A loop tryptophan stands out in this site on a lectin from Pentapetalae, with three leucines of the starting nanobody gathered around it. Every structure and outcome here is computed, and none comes from a binding measurement.

Target sequence: MEYSHEHRDGHSNPHRKAESSHVEVDPNHQGSFKVPIKALNIIWGNDPRFWQLISLSEEETQLTGFKDGAVLLQVNWIEVTGKVISSNFSKEAPASKYEIYYIVKFKVDAFGWHSVPIKFKVRINGEETVKSMNLESYREKNDVWHEIPGGEFSVVNESTAGNVEFGVFEVESDWWKGGMVLAGIKIKPKVDY

Starting nanobody: EVQLVESGGGVVQPGGSLRLSCAASGFTFRRNPMYWYRQAAGIERELIASISVAGRTTYVDSVKGRFTISRDNSENTMYLQMNSLRAEDTGLYYCARLRLSRSPNLESLTYWGQGTLVTVSS

Computed backbone of the complex, before any changes:
Amino acid sequence: MEYSHEHRDGHSNPHRKAESSHVEVDPNHQGSFKVPIKALNIIWGNDPRFWQLISLSEEETQLTGFKDGAVLLQVNWIEVTGKVISSNFSKEAPASKYEIYYIVKFKVDAFGWHSVPIKFKVRINGEETVKSMNLESYREKNDVWHEIPGGEFSVVNESTAGNVEFGVFEVESDWWKGGMVLAGIKIKPKVDY
Amino acid sequence: EVQLVESGGGVVQPGGSLRLSCAASGFTFRRNPMYWYRQAAGIERELIASISVAGRTTYVDSVKGRFTISRDNSENTMYLQMNSLRAEDTGLYYCARLRLSRSPNLESLTYWGQGTLVTVSS
């Protein structure tokens, strides 16, 4: 029992751990990566009061490139993280800059997104950048899939231990938010051709 | 300091009605979803109803159609209207507020009132 110091009867972990640190290479776009829900850590992601895992429709899969989604029902703690391992960069002539996109939809009854900004973090080579954004403008366009830009990183020199870690956070307020569906994360190189 | 004070419990015959109240203080009530739980003797507390910040409600199947959760943000008060009461509804009723964190122990993240006793007996 991993929770031997806690007072609850059950011992299942309410937090969803990534099943793999592996990202999916996009076969149609050289150097692009797709990070599906199963490759993400989602705090409270295994508790159906707060998150619900779903299968996306065939139409949604075609639009987003992902088969599954995570519905944020309601939380006052958003913490979703993932990583791309360094071996994806060290053996090829990689692009020098990459953009990270969070693929999300807001249901018509989404709430709480006006109240606080959402933080997107990227860490590479020991350096962290934080981008803070109010998502209400995306929420106002409900029931359509958005690609929300959640940071950039550069791969100028390969590091022997370089992983790119990234995530979306709201852990500073007690504001409740909900009604968002996350399909996954796309990491795209910034190249003209 | 967070305080939640339940009231309105009592003894009622099967088929009767009660209205529970939860007076809240020590936090911004209108910005929090609120919950009703009940606890029958010898079992764990169970969530029975919730109300979101926007007023959206949820209920467990055993109380749907019989219980109505509501809130008055101007009075910092949540209510539970209980109709068509059954013997199985007997128990302590708690209002609750949550503040999530990385801790996996939801009970430690929950603020409870003292509870109000509902007894349904003939």
């Amino acid at each position: 029992m991993e929770y031997s110091h806690e007072h609850r009867d059950g011992h299942s972990n309410p937090h969803r751990k990534a099943e793999s640190s592996h990202v999916e290479v996009d076969p149609n776009h050289q150097g692009s990566f797709k990070v599906p829900i199963k490759a993400l850590n989602i705090i409270w992601g295994n508790d159906p009061r707060f998150w619900q895992l779903i299968s996306l429709s065939e139409e949604e899969t075609q639009l987003t490139g992902f088969k599954d989604g995570a519905v944020l029902l309601q939380v006052n703690w958003i913490e979703v993280t993932g990583k791309v391992i360094s071996s994806n960069f060290s053996k090829e002539a990689p692009a020098s800059k990459y953009e990270i996109y969070y693929i999300v939809k807001f249901k018509v009854d989404a709430f709480g997104w006006h109240s606080v900004p959402i933080k997107f973090k990227v860490r590479i080579n020991g350096e962290e950048t934080v981008k803070s954004m109010n998502l209400e403008s995306y929420r106002e366009k409900n029931d359509v899939w958005h690609e929300i830009p959640g940071g950039e990183f550069s791969v100028v020199n390969e590091s022997t231990a370089g992983n790119v870690e990234f995530g979306v956070f709201e852990v500073e307020s007690d504001w409740w938010k909900g009604g968002m569906v996350l399909a996954g994360i796309k990491i795209k190189p910034k190249v003209d051709y | 300091e967070v305080q939640l004070v339940e009231s309105g419990g009592g003894v009622v015959q099967p088929g009767g009605s009660l209205r529970l109240s939860c007076a809240a203080s020590g936090f911004t009530f209108r910005r929090n979803p609120m919950y009703w739980y009940r606890q029958a003797a010898g079992i764990e507390r169970e969530l029975i109803a919730s109300i979101s910040v926007a007023g959206r409600t949820t209920y467990v199947d055993s109380v749907k159609g019989r219980f109505t959760i509501s809130r008055d943000n101007s009075e910092n008060t949540m209510y539970l209207q209980m109709n068509s009461l059954r013997a199985e509804d007997t128990g302590l009723y708690y209002c609750a507020r949550l503040r999530l964190s990385r801790s996996p122990n939801l009970e430690s993240l929950t603020y409870w009132g003292q509870g109000t006793l509902v007894t349904v007996s003939s």

That tryptophan is target W44. Residues belong to the nanobody unless identified as the target's.

## P33Y+S103Y

In CDR1, P33 rests on target W176, while S103 in CDR3 grazes target H15 and W44. If P33Y+S103Y were made, would binding suffer?

Yes, predicted binding suffers. Y33 keeps the tryptophan contact and hydrogen-bonds to target Q74, while Y103 only brushes target W44. The nanobody shifts, perhaps to accommodate the added bulk.

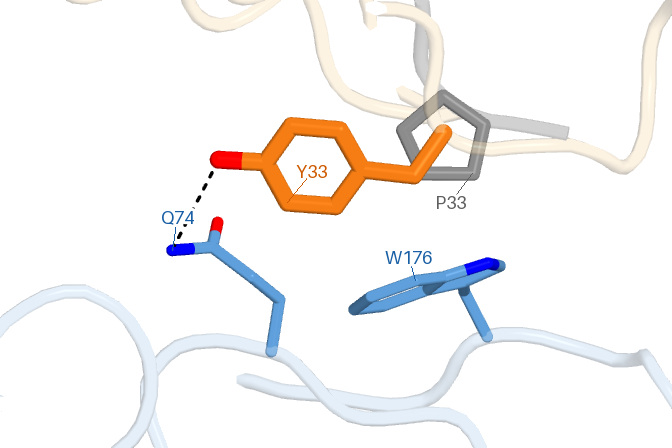
P33Y beside target Q74 and W176, with the old side chain gray, the new one orange and target residues blue. These views use one predicted model apiece and draw its polar contacts as dashes; the text counts only contacts that most of the models share.

## N105S+L106P

In CDR3, N105 has no lasting partner, and L106 leans on target W44. Does N105S+L106P improve, impair or maintain binding?

It likely impairs it, and no reliable binding geometry emerges. Proline may distort the loop while removing a hydrophobic contact.

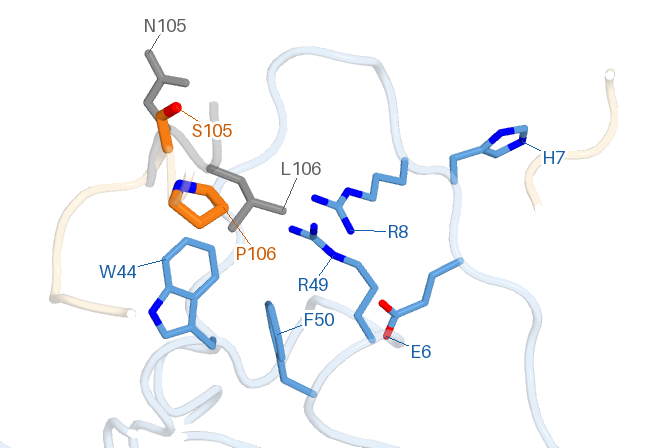
N105S+L106P with target H7, W44, R49 and F50.

## S103I+N105W

Neither S103 nor N105 holds the target firmly. Would S103I+N105W be a gain or a loss?

Neither, by prediction, so the starting design remains the current lead. Neither new side chain finds a stable partner. As the nanobody shifts, P104 meets target W44 and S101 leaves target W77, possibly an even trade.

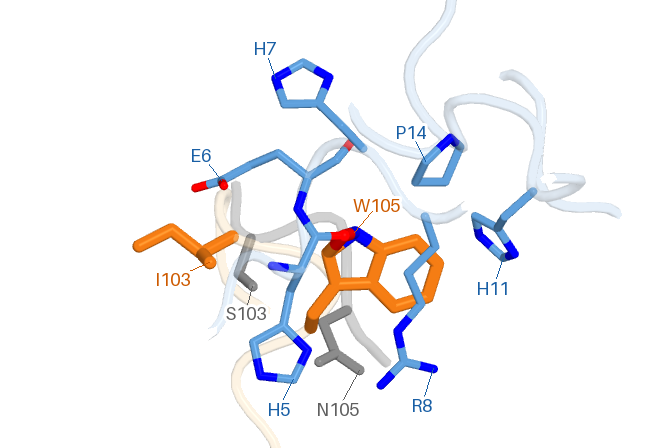
S103I+N105W with target H5, H7, H11 and P14.

## L100Y+R102N

In CDR3, L100 nestles among target W44, F50, V75, N76 and W176. R102 lies against target W77 and forms a salt bridge with target E79. Would you expect L100Y+R102N to destabilise the complex?

Yes, the predicted damage is severe, leaving no dependable pose. Tyrosine may crowd the aromatic pocket, and asparagine cannot replace arginine's charge.

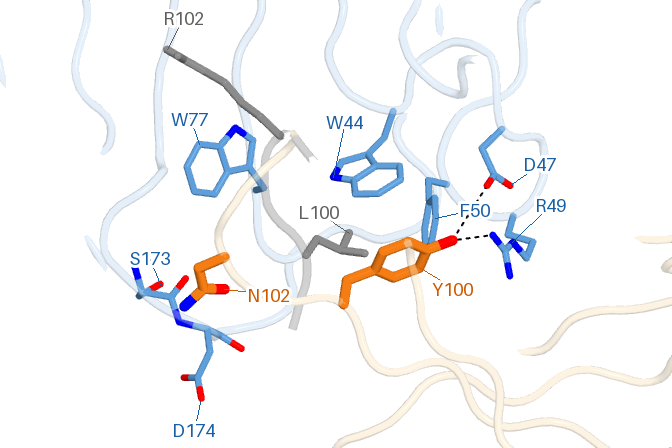
L100Y+R102N with target W44, F50, W77 and D174.

## A54I+P104L

A54 in CDR2 makes no consistent contact, while P104 in CDR3 touches target P14. With A54I+P104L, would this become a poorer binder?

No, a better one in the model, and it becomes the current lead. I54 reaches target D109 and F111. L104 covers target P14 and H15, and its backbone hydrogen-bonds to target Y3. Either larger hydrophobic side chain could help by covering unused surface.

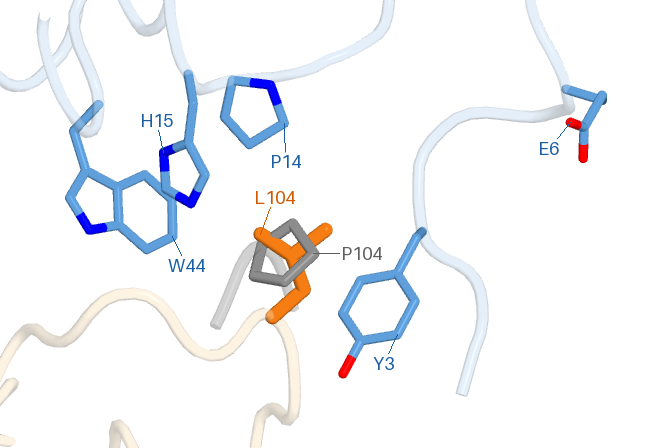
P104L with target Y3, P14 and H15.

## V53I+L98V

V53 in CDR2 contacts target F111, and L98 in CDR3 spans target F50 and W176. Is binding lost with V53I+L98V?

Yes, modelled binding declines. I53 keeps its partner, but V98 reaches only target F50. The nanobody moves, and R97 loses its salt bridge to target D174. Valine may be too short to span both rings.

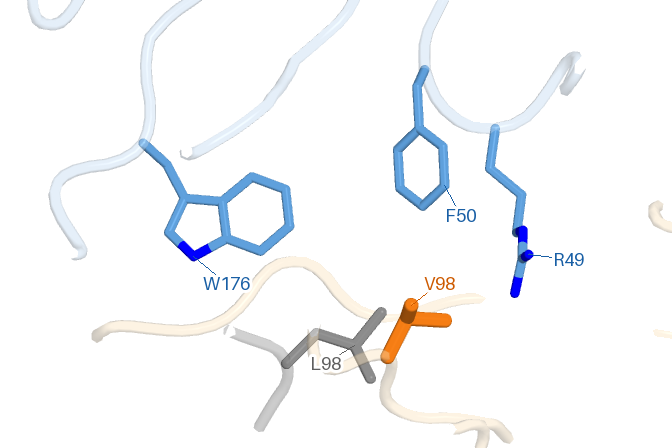
L98V with target R49, F50 and W176.

## R31Y+S101G

R31 in CDR1 lies on target W175. S101 in CDR3 touches target W77 and makes a backbone hydrogen bond to target W44. Would binding suffer with R31Y+S101G?

Yes, it is expected to. Y31 retains its contact and G101 its hydrogen bond, but glycine no longer touches target W77. It may also loosen the loop.

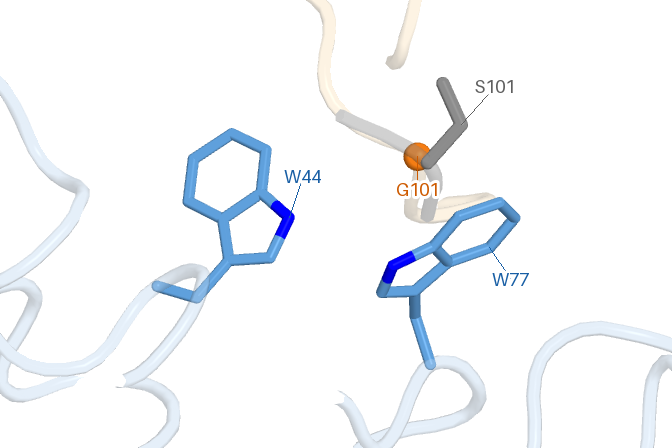
S101G with target W44 and W77.

## L100V+R102T

L100 occupies the aromatic pocket, and R102 pairs with target E79. Does L100V+R102T improve, impair or maintain binding?

It likely impairs it greatly, and the nanobody cannot be placed reliably. These short, branched side chains may underfill the pocket and leave the target's acid unpaired.

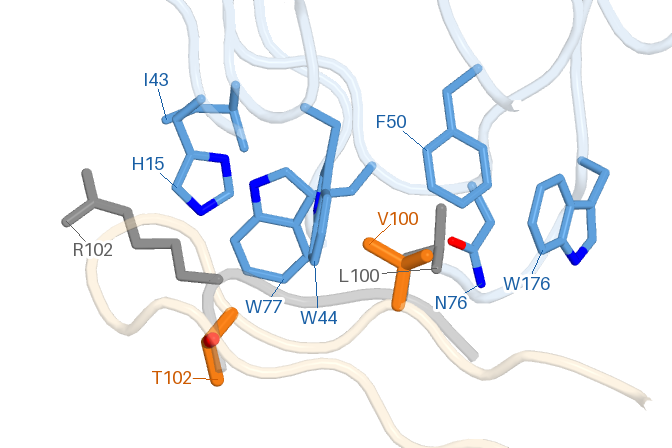
L100V+R102T with target W44, F50, W77 and W176.

## R56S+N105D

R56 in CDR2 forms a salt bridge with target D109, and N105 skims target Y3. Would R56S+N105D be a gain or a loss?

A predicted gain, making this variant the current lead. Neither new residue engages the target steadily, and the salt bridge disappears, so the contacts do not explain the improvement.

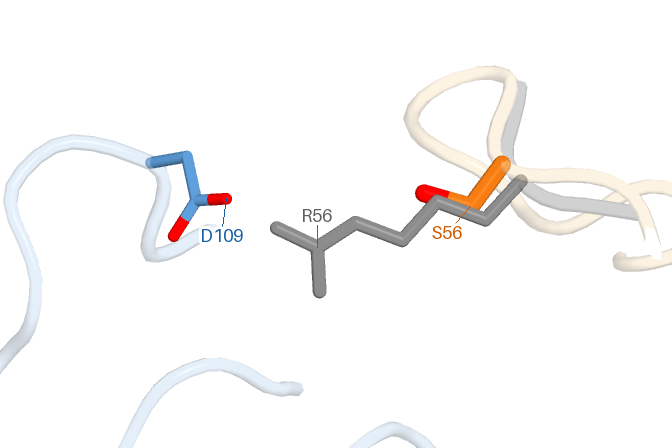
R56S with target D109.

## R102S+S103D

R102 engages target H15, W77 and E79, while S103 hardly reaches target W44. Would you expect R102S+S103D to destabilise the complex?

Yes, it is likely destabilised. S102 keeps the backbone hydrogen bond to target H15 and touches target I43 and W77, while D103 stays marginal. The missing salt bridge is a plausible cause.

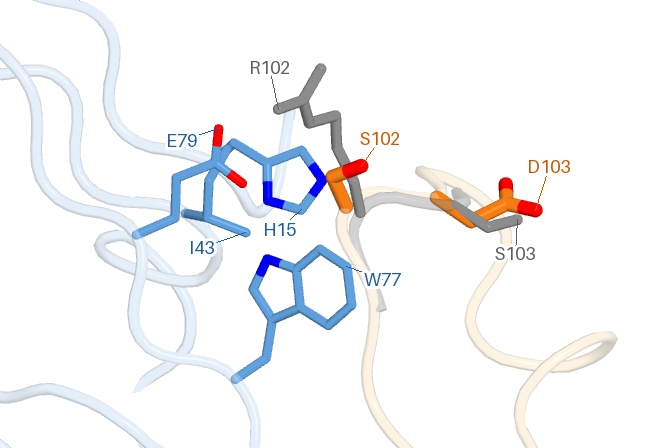
R102S+S103D with target H15, I43, W77 and E79.

## V53H+L106W

V53 touches target F111, and its backbone hydrogen-bonds to target Q74. L106 now lacks a regular partner. Would V53H+L106W make a poorer binder?

Yes, a much poorer one by prediction. H53 stays on target F111 but loses the hydrogen bond, and W106 meets target R49. The pose changes, suggesting that one or both rings fit badly.

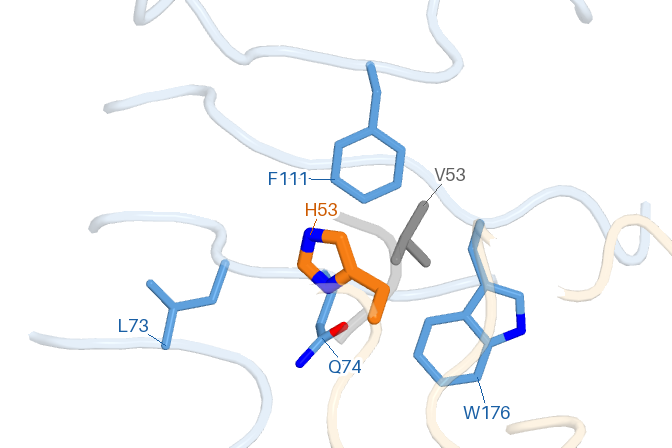
V53H with target Q74, F111 and W176.

## Y35V+L109I

Y35 in CDR1 grazes target R49 and F50, and L109 in CDR3 rests against target W44. Is binding lost with Y35V+L109I?

No, computed binding improves greatly, and this variant becomes the current lead. I109 stays on target W44. V35 only brushes target R49, which now also meets framework L47. Removing tyrosine's bulk may let the framework settle closer, though neither mutation is tested alone.

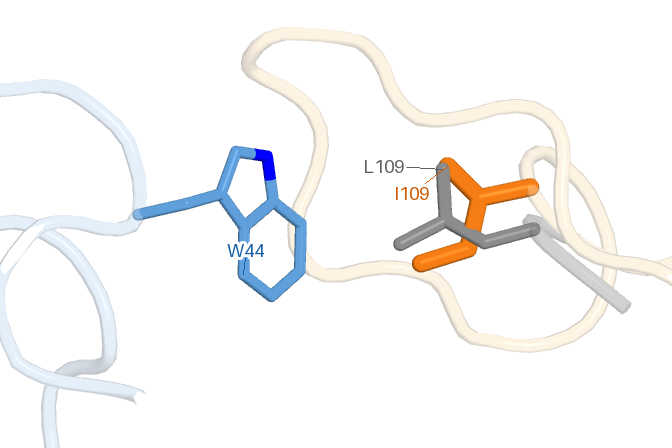
L109I with target W44.

## L104P+D105N

L104 covers target P14 and H15, while D105 has no persistent contact. If L104P+D105N restored the starting residues, would binding suffer?

Yes, in the model it would. P104 touches only target P14, and N105 finds no partner. Losing the contact with target H15, or the negative charge, may be responsible.

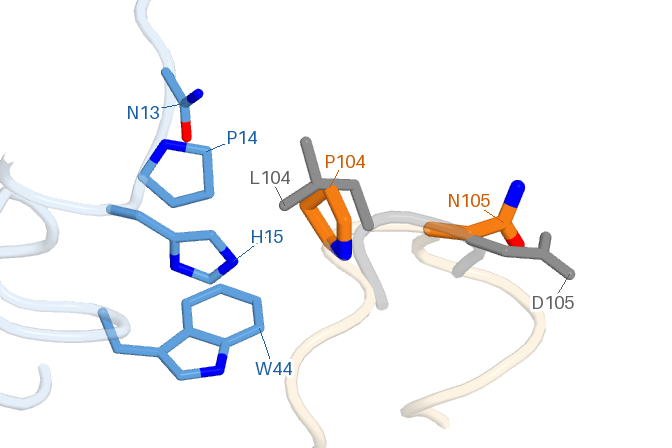
L104P+D105N with target N13, P14, H15 and W44.

## P33W+L100M

P33 sits against target Q74 and W176. L100 fills its pocket, with a backbone hydrogen bond to target N76. Does P33W+L100M improve, impair or maintain binding?

It likely impairs it badly. W33 adds target R49 and F50, but L47 and L98 respectively lose them. M100 stays in the pocket without the backbone bond, and N32 loses its hydrogen bond to target W176. Although CDR2 gains contacts, the tryptophan may displace better-fitting neighbours.

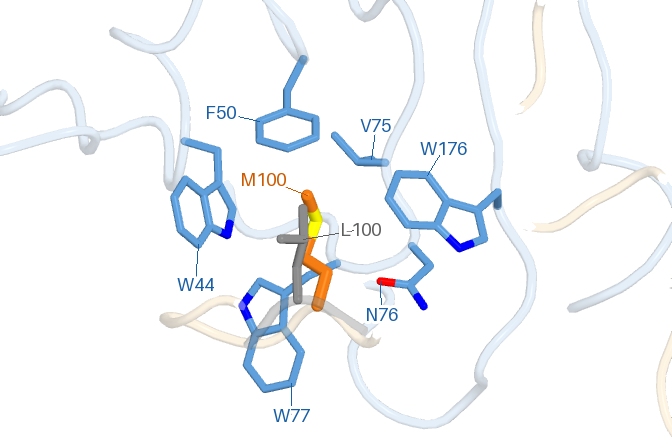
L100M with target W44, F50, N76 and W176.

## V53Y+L100Y

V53 meets target Q74 and F111, and L100 lies among target W44, F50 and W176. Would V53Y+L100Y be a gain or a loss?

A large predicted loss, with no trustworthy arrangement of the complex. Tyrosine is probably too bulky at one or both positions.

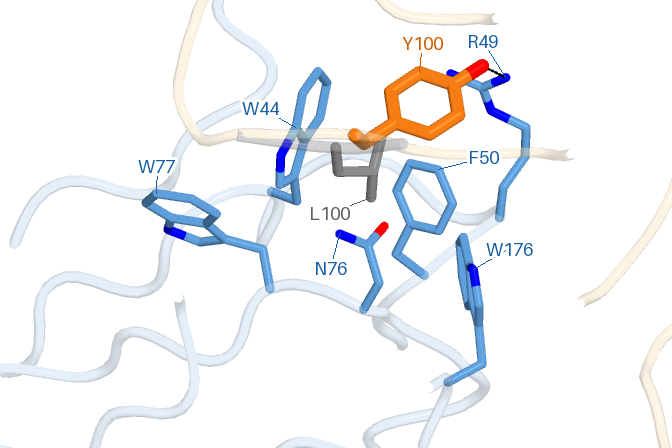
L100Y with target W44, F50, N76 and W176.

## What does this lectin want from a binder?

The best design carries Y35V+A54I+R56S+P104L+N105D+L109I and is predicted to bind far better than the start, with a confidently modelled interface.

Final nanobody: EVQLVESGGGVVQPGGSLRLSCAASGFTFRRNPMVWYRQAAGIERELIASISVIGSTTYVDSVKGRFTISRDNSENTMYLQMNSLRAEDTGLYYCARLRLSRSLDLESITYWGQGTLVTVSS

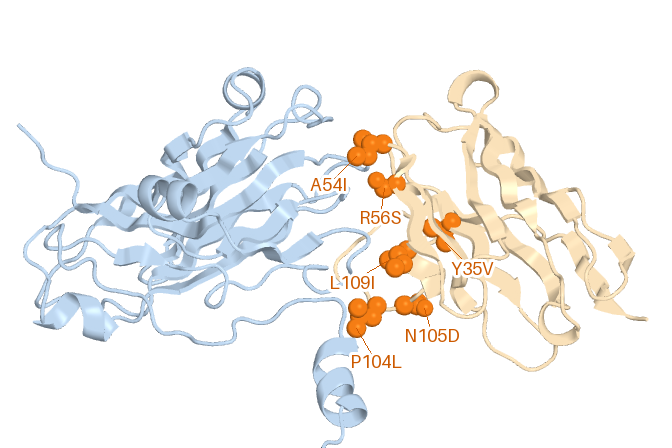
The final complex, with the target pale blue, the nanobody pale orange and its changed side chains as orange spheres.

The predictions favor aliphatic side chains against the target's aromatic rings: L100 among target W44, F50 and W176, L98 across target F50 and W176, I109 on target W44, and V53 and I54 on target F111. They also favor L104 over target P14 and H15, a compact P33, and arginines at 97 and 102 to pair with target D174 and E79. The backbone of residues 100 to 102 anchors CDR3 through hydrogen bonds to target N76, W44 and H15.

They disfavor variants that put aromatic rings at 33, 53 or 100, or shorten 98, 100, 101 or 102. Every variant replacing L100 fares far worse, although paired mutations leave individual blame uncertain. Fit appears to matter more than accumulating contacts: the salt bridge from R56 is dispensable, and the largest predicted gain accompanies a smaller side chain at 35.